User: The target is a bacterial SMI1/KNR4 family protein, and the binder is a 64-residue minibinder.

Target: MIENVIKEINYLVKVYGKNGFLGDGNKNLDYPESIPYAEDVKIFYSKCNPVEKVFFDFGSSILYIFPLEELANLQSGYRFGSDGAENSEWKNSFAIGLFDDEPIIVEAINDTAVIKASFESGCHFEISENIEMFFNAVLCVLNIQYIEFGNEPLDDVSLDFKPEFIKSLKNELFKVLGEKYTSNFIGFFFG

Starting design: GPKTKAERLAEMRVRIARIKGNLAGVEQKLRDGDLTPKTKKYHKRVVRVLAQAEAAYAAVVASN

Folding the sequences together gives this model.
């Protein structure tokens, strides 16, 4: 399931000369001791762990997804402050990626992984119920942005997102994320 | 018929100038204290769009 979603993402991002998920995963993963454990995170990386940082156009910015091996280093400045102490908002949480310099956050709840976001170290808010749903939403956006809109989602004059682009996003993301997460997801990436 | 290099560059300069106007506008909002996530995100967007437009312009200048 998730492997097919990642394959489609890879195809789309290569069309626009960006870096997709390279590699076939690693079933013998060394899950970093410093990263809160969630079985869903381990399963994702066992199937889809990239050789190097994934990055591509997403809305008007760049979405980054990091290899498992780089997650410990990624936490500095997000999960951990300059004094090395864990920020209280980040309990059982860690950054898995960035949207430009804003974090894509996993909160490990037992064996599951809720996906959250934050603006400039503010309060975390939920953008997807889990990793699989998150990447299905990413793929949904890329199909609209890259295929339907030719990677030109902005009005040429105002530089706001085209109204028809936002409308398509709302309609299709509702089917993937449901009402609860769609508003937060759109607000974070396209708000 | 197809646009000449000179015609393409002229159109690109008009667009770059408009983007610079959008940039000046949002920079003024930031100086005036509008530090909301929406305004900051728009600022980053305009900076990126300008950089892309200037790179595209340079590529056309360098082409034969």
């Amino acid at each position: 399931m998730i492997e097919n979603v990642i394959k489609e993402i890879n195809y789309l991002v290569k069309v626009y000369g960006k870096n997709g998920f390279l590699g076939d995963g690693n079933k013998n993963l060394d899950y970093p001791e410093s990263i809160p454990y969630a079985e869903d995170v381990k399963i994702f990386y066992s199937k889809c762990n990239p050789v190097e940082k994934v990055f591509f156009d997403f809305g008007s910015s760049i979405l980054y997804i990091f290899p498992l091996e780089e997650l410990a280093n990624l936490q500095s400045g997000y999960r951990f402050g300059s004094d090395g102490a864990e920020n209280s908002e980040w309990k059982n949480s860690f950054a898995i990626g960035l949207f430009d310099d804003e974090p894509i956050i996993v909160e490990a709840i037992n064996d599951t992984a809720v996906i959250k976001a934050s603006f400039e170290s503010g309060c975390h808010f939920e953008i997807s119920e889990n990793i699989e749903m998150f990447f299905n939403a990413v793929l949904c956006v890329l199909n609209i942005q890259y295929i339907e809109f030719g990677n030109e989602p902005l009005d040429d004059v105002s530089l706001d997102f085209k109204p028809e682009f936002i409308k398509s996003l709302k309609n299709e993301l509702f089917k993937v994320l449901g009402e609860k997460y769609t508003s937060n997801f759109i607000g974070f990436f396209f708000g | 018929g197809p646009k000449t290099k000179a015609e393409r560059l002229a159109e690109m300069r008009v667009r770059i100038a408009r983007i610079k106007g959008n940039l000046a506008g949002v920079e003024q909002k930031l100086r005036d204290g509008d530090l909301t996530p929406k305004t900051k995100k728009y600022h980053k967007r305009v900076v990126r769009v300008l950089a892309q437009a200037e790179a595209a312009y340079a590529a056309v200048v360098a082409s034969n």

How does the binder sit?

Expert: It meets a largely acidic patch of loops and strands with two helices. On helix 1, R15 and R18 form salt bridges with target D156. Binder I19, N22, Y42, V46 and V49 gather around target L159. On helix 2, K40, K44 and R48 pair with target E120, D101 and D57, while K41 lies against target F119 and R45 reaches S60 and the L159 backbone. All structures and binding effects here are a model's predictions, not measurements.

User: Is the R45M/R48Y variant worse at binding than the starting design?

Expert: Yes, it is predicted to be far worse, with no reliable placement on the target. Binder R45 hydrogen-bonds to target S60 and the L159 backbone, which methionine's side chain cannot reproduce. Tyrosine at 48 gives up the charge that pairs with target D57. Either replacement could be responsible.

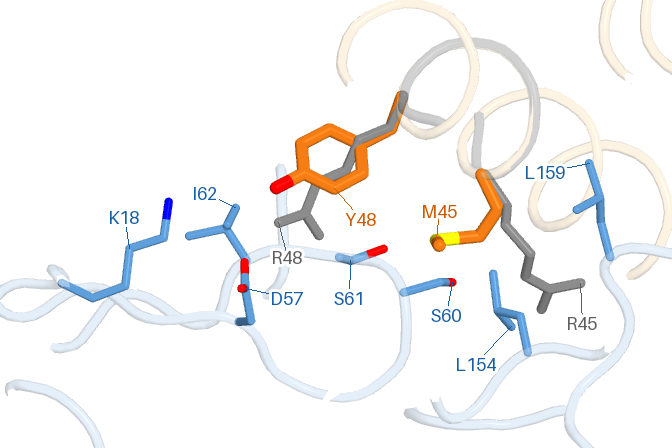
R45M/R48Y laid onto the starting pose, with old side chains gray, new ones orange and target residues, including D57, S60 and L159, blue. Dashes in these pictures mark polar contacts in a single prediction; some don't hold up in repeat predictions, and the text doesn't count them.

User: Say what E27I/K44R does to the interaction with the target.

Expert: Nothing notable; the predicted interaction holds. Binder position 27 makes no lasting contact as either residue. R44 keeps lysine's salt bridge to target D101 and adds D100, without apparent benefit. The starting design remains the running best.

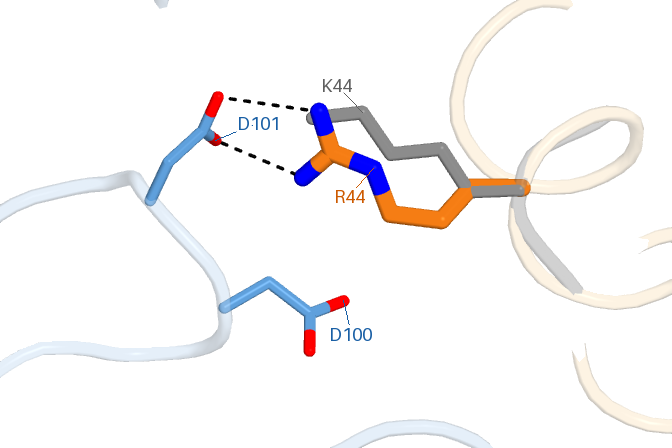
K44R beside target D100 and D101.

User: Can R18Q/I19N/K41F be regarded as beneficial for engagement of the target?

Expert: No, it is predicted to be highly detrimental, and no convincing complex emerges. Q18 lacks the charge for target D156, N19 puts a polar group by the hydrophobic L159, and F41 cannot donate lysine's hydrogen bond to the F188 backbone. Their separate costs are unknown.

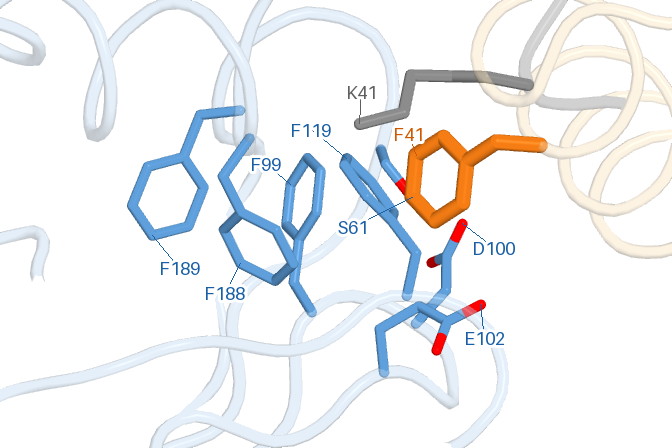
K41F among target F99, E102, F119 and F188.

User: Tell me whether the K38Y variant gains or loses affinity for the target.

Expert: It loses predicted affinity. Binder K38 only grazes target G191, whereas tyrosine hydrogen-bonds to D160. Binder K44 and R45 also gain salt bridges to target E102 and D160, but R15 and R18 lose theirs to D156. Loosening helix 1 may cost more than the new contacts repay.

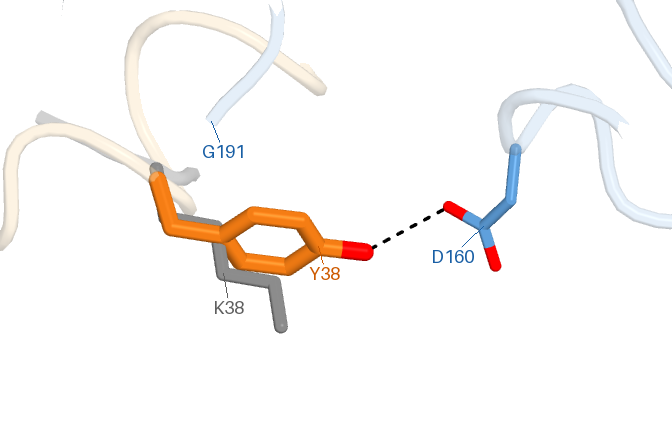
K38Y near target D160 and G191.

User: Can the R15E/K41R/Y42S variant out-bind the running best?

Expert: No, it falls far short in the prediction, which finds no dependable pose. E15 puts a negative charge where arginine pairs with target D156, and S42 removes the ring that rests on L159. R41 preserves its position's charge, but its own effect cannot be separated out.

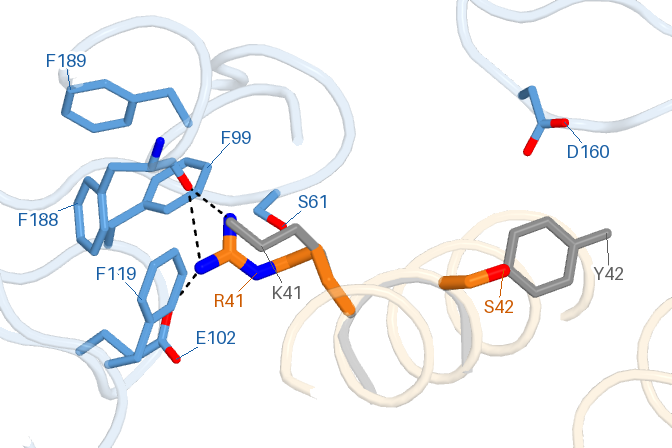
K41R/Y42S with target E102, F119, D160 and F188.

User: Is the K41R/R48H variant worse at binding than the running best?

Expert: No, it is predicted to be better, and it becomes the running best. Like lysine, R41 hydrogen-bonds to the target F188 backbone, but it also forms a salt bridge with E102 and lies against F99 in place of F119. H48 loses arginine's contacts with target D57, S60, S61 and I62. The gain therefore plausibly comes from R41, whose broad, charged tip suits a site both aromatic and acidic, though neither replacement is tested alone.

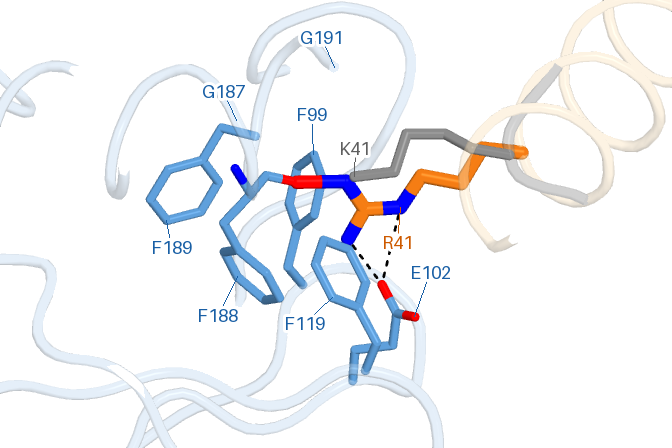
K41R among target F99, E102, F119 and F188.

User: Say what N22L does to the interaction with the target.

Expert: It tightens the modelled interaction and is carried forward. Binder N22 hydrogen-bonds to the target V157 backbone, while leucine gives that up and nestles against L159. Covering this hydrophobic side chain seems to be worth more than the polar bond.

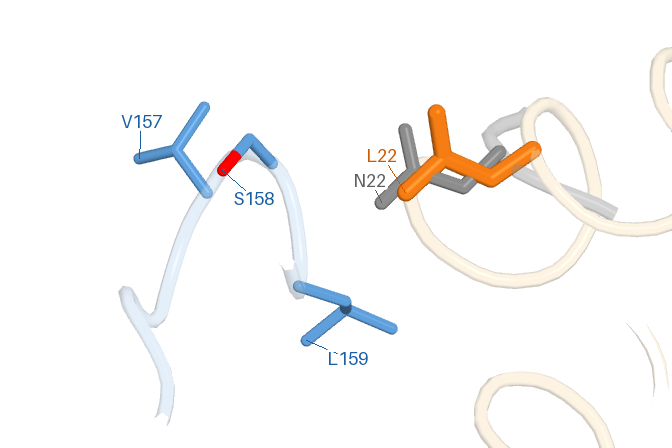
N22L beside target V157, S158 and L159.

User: Can R45F be regarded as beneficial for engagement of the target?

Expert: No, it is computed to be severely detrimental, leaving the binder without a trustworthy pose. Binder R45 lies against target L154 and F161 while hydrogen-bonding to S60 and the L159 backbone. Phenylalanine offers only hydrophobic surface. Together with the methionine design, this suggests that the site needs arginine's polar tip as well as its long stem.

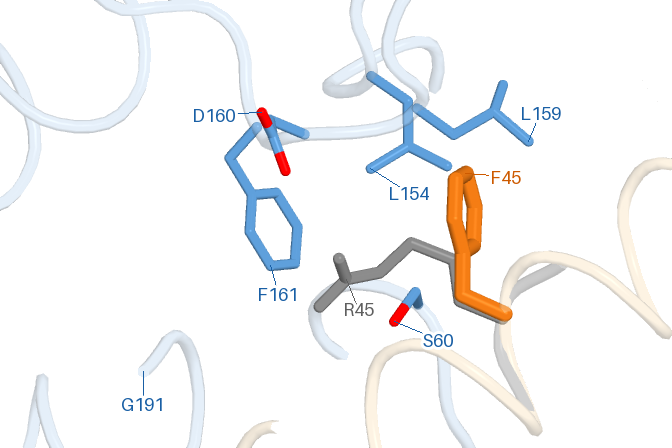
R45F laid onto the earlier design's pose, near target S60, L154, L159 and F161.

User: Tell me whether the V14E/V47A/H48R variant gains or loses affinity for the target.

Expert: It gains predicted affinity, and all three replacements enter the running best. Unlike histidine, the restored R48 hydrogen-bonds to target S61 and the S60 backbone and forms a salt bridge, now with D100. That is the likeliest source of the gain. Binder positions 14 and 47 make no lasting contact before or after, although they could act indirectly.

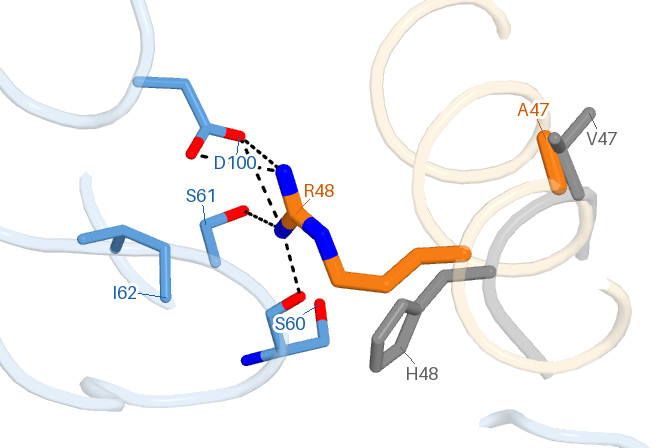
H48R and V47A, with target S60, S61, I62 and D100.

User: Can the L22F/R48Q variant out-bind the running best?

Expert: No, it is expected to fall far short, and its placement is uncertain. Phenylalanine may be too bulky for leucine's spot against target L159, and the shorter, neutral glutamine cannot form a salt bridge with D100. The loss could come from either or both.

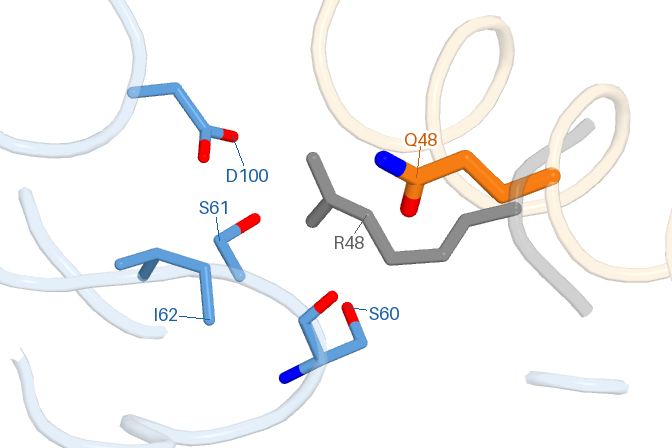
R48Q near target S60, S61 and D100.

User: Is the Y42A variant worse at binding than the running best?

Expert: Yes, worse, as modelled. Binder Y42 hydrogen-bonds to the target S158 backbone and rests on L159, and alanine does neither. Binder R45 gains a salt bridge to D160 but loses its S60 hydrogen bond and F161 contact, while R15 lets go of D156. Tyrosine thus appears to help hold neighbouring contacts in place.

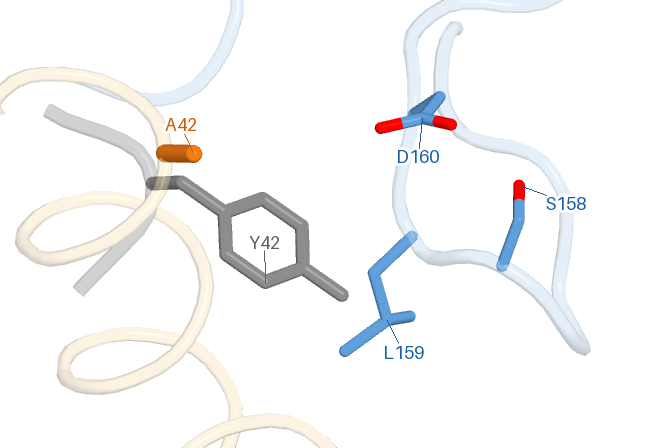
Y42A beside target S158, L159 and D160.

User: Say what R18K/Y42R/K44R does to the interaction with the target.

Expert: It loosens the predicted interaction. Binder R18 only brushes target D156 by now, and K18 has no lasting contact. R44 adds D100 to its pairing with D101. R42 keeps the S158 backbone bond and gains a salt bridge to D160, but no longer covers L159. Binder R15 and R45 lose the same contacts as with Y42A, which hints at the missing ring without isolating it.

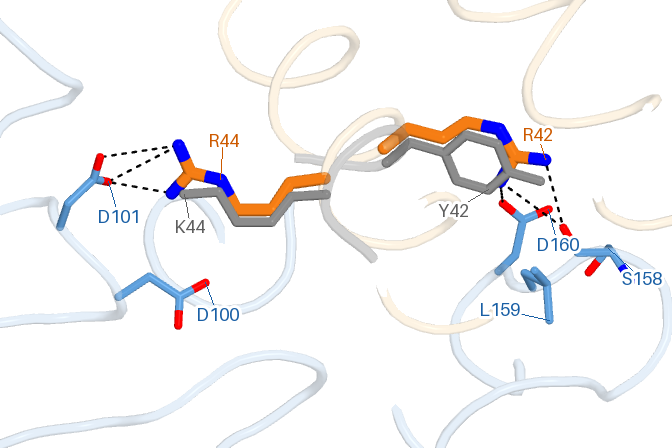
Y42R/K44R with target D100, D101, S158, L159 and D160.

User: Can R41W/R48H be regarded as beneficial for engagement of the target?

Expert: No, the prediction has it strongly detrimental. W41 lies against target F99, F119 and F188, but lacks arginine's E102 salt bridge and F188 backbone bond. H48 merely skims S60, and binder R45 loses its hydrogen bond there. New contacts from binder K40 to F119 and K44 to E102 do not compensate. Since H48 appears in an earlier running best, tryptophan probably contributes to the drop.

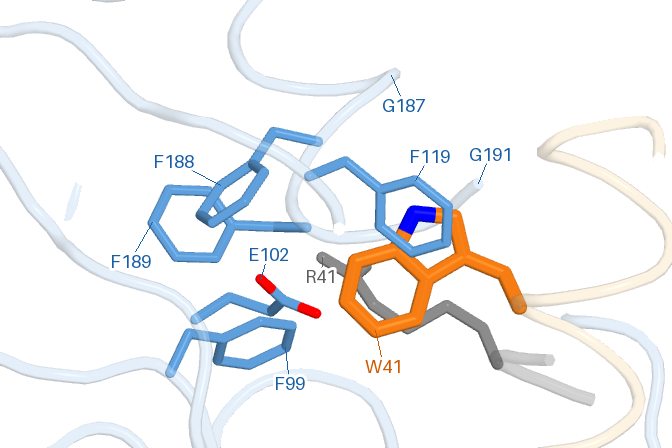
R41W among target F99, E102, F119 and F188.

User: Tell me whether the L22E/R48K variant gains or loses affinity for the target.

Expert: It loses a great deal of predicted affinity. E22 abandons target L159 and brings a negative charge near an acidic loop. K48 stays positive but hardly reaches S60, losing arginine's hydrogen bonds and D100 salt bridge. Binder R45 also trades its F161 contact for a salt bridge to D160. Both replacements plausibly contribute.

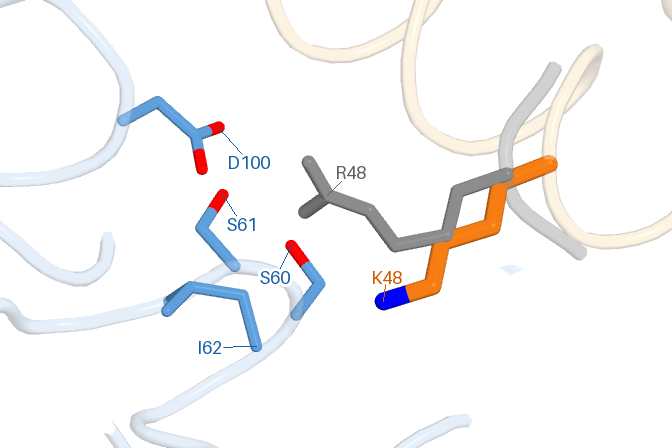
R48K near target S60, S61 and D100.

User: Can the K44R variant out-bind the running best?

Expert: No, it roughly ties in predicted binding, so lysine stays. Either residue forms a salt bridge with target D101, suggesting that a positive charge is enough here.

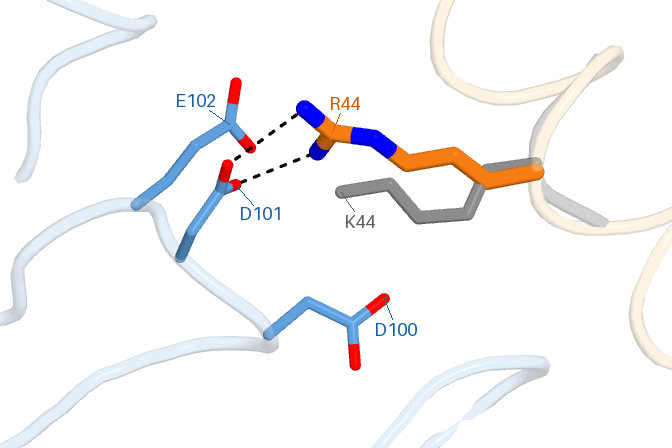
K44R beside target D100, D101 and E102.

User: Which design is best overall, and what does this target want?

Expert: The best carries V14E/N22L/K41R/V47A, with R48 restored. It has a confidently modelled interface and is predicted to bind far better than the start.

Final design: GPKTKAERLAEMRERIARIKGLLAGVEQKLRDGDLTPKTKRYHKRVARVLAQAEAAYAAVVASN

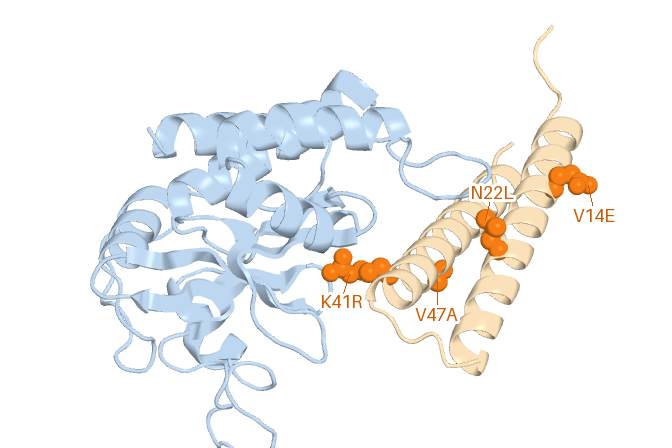
The whole final complex, with the target pale blue, the binder pale orange and side chains that differ from the start as orange spheres.

The predictions favor a hydrophobic cluster around target L159, made of binder I19, L22, Y42, V46 and V49, with Y42 also bonding to the S158 backbone. Single replacements support L22, Y42 and R45, which combines hydrogen bonds to target S60 and L159 with packing on L154 and F161. Combined replacements point to arginine at 41, for target E102 and the nearby phenylalanines, and at 48, for S60, S61 and D100. Binder R15 and K40 supply positive charge to target D156 and E120, and either lysine or arginine serves at 44.

The predictions disfavor hydrophobic residues at 45, losing the ring at 42 and tyrosine at 38. Less certainly, they disfavor aromatics at 41, acids at 15 or 22 and shorter side chains at 48. An extra salt bridge is no assurance of better predicted binding, especially when established contacts slip to accommodate it.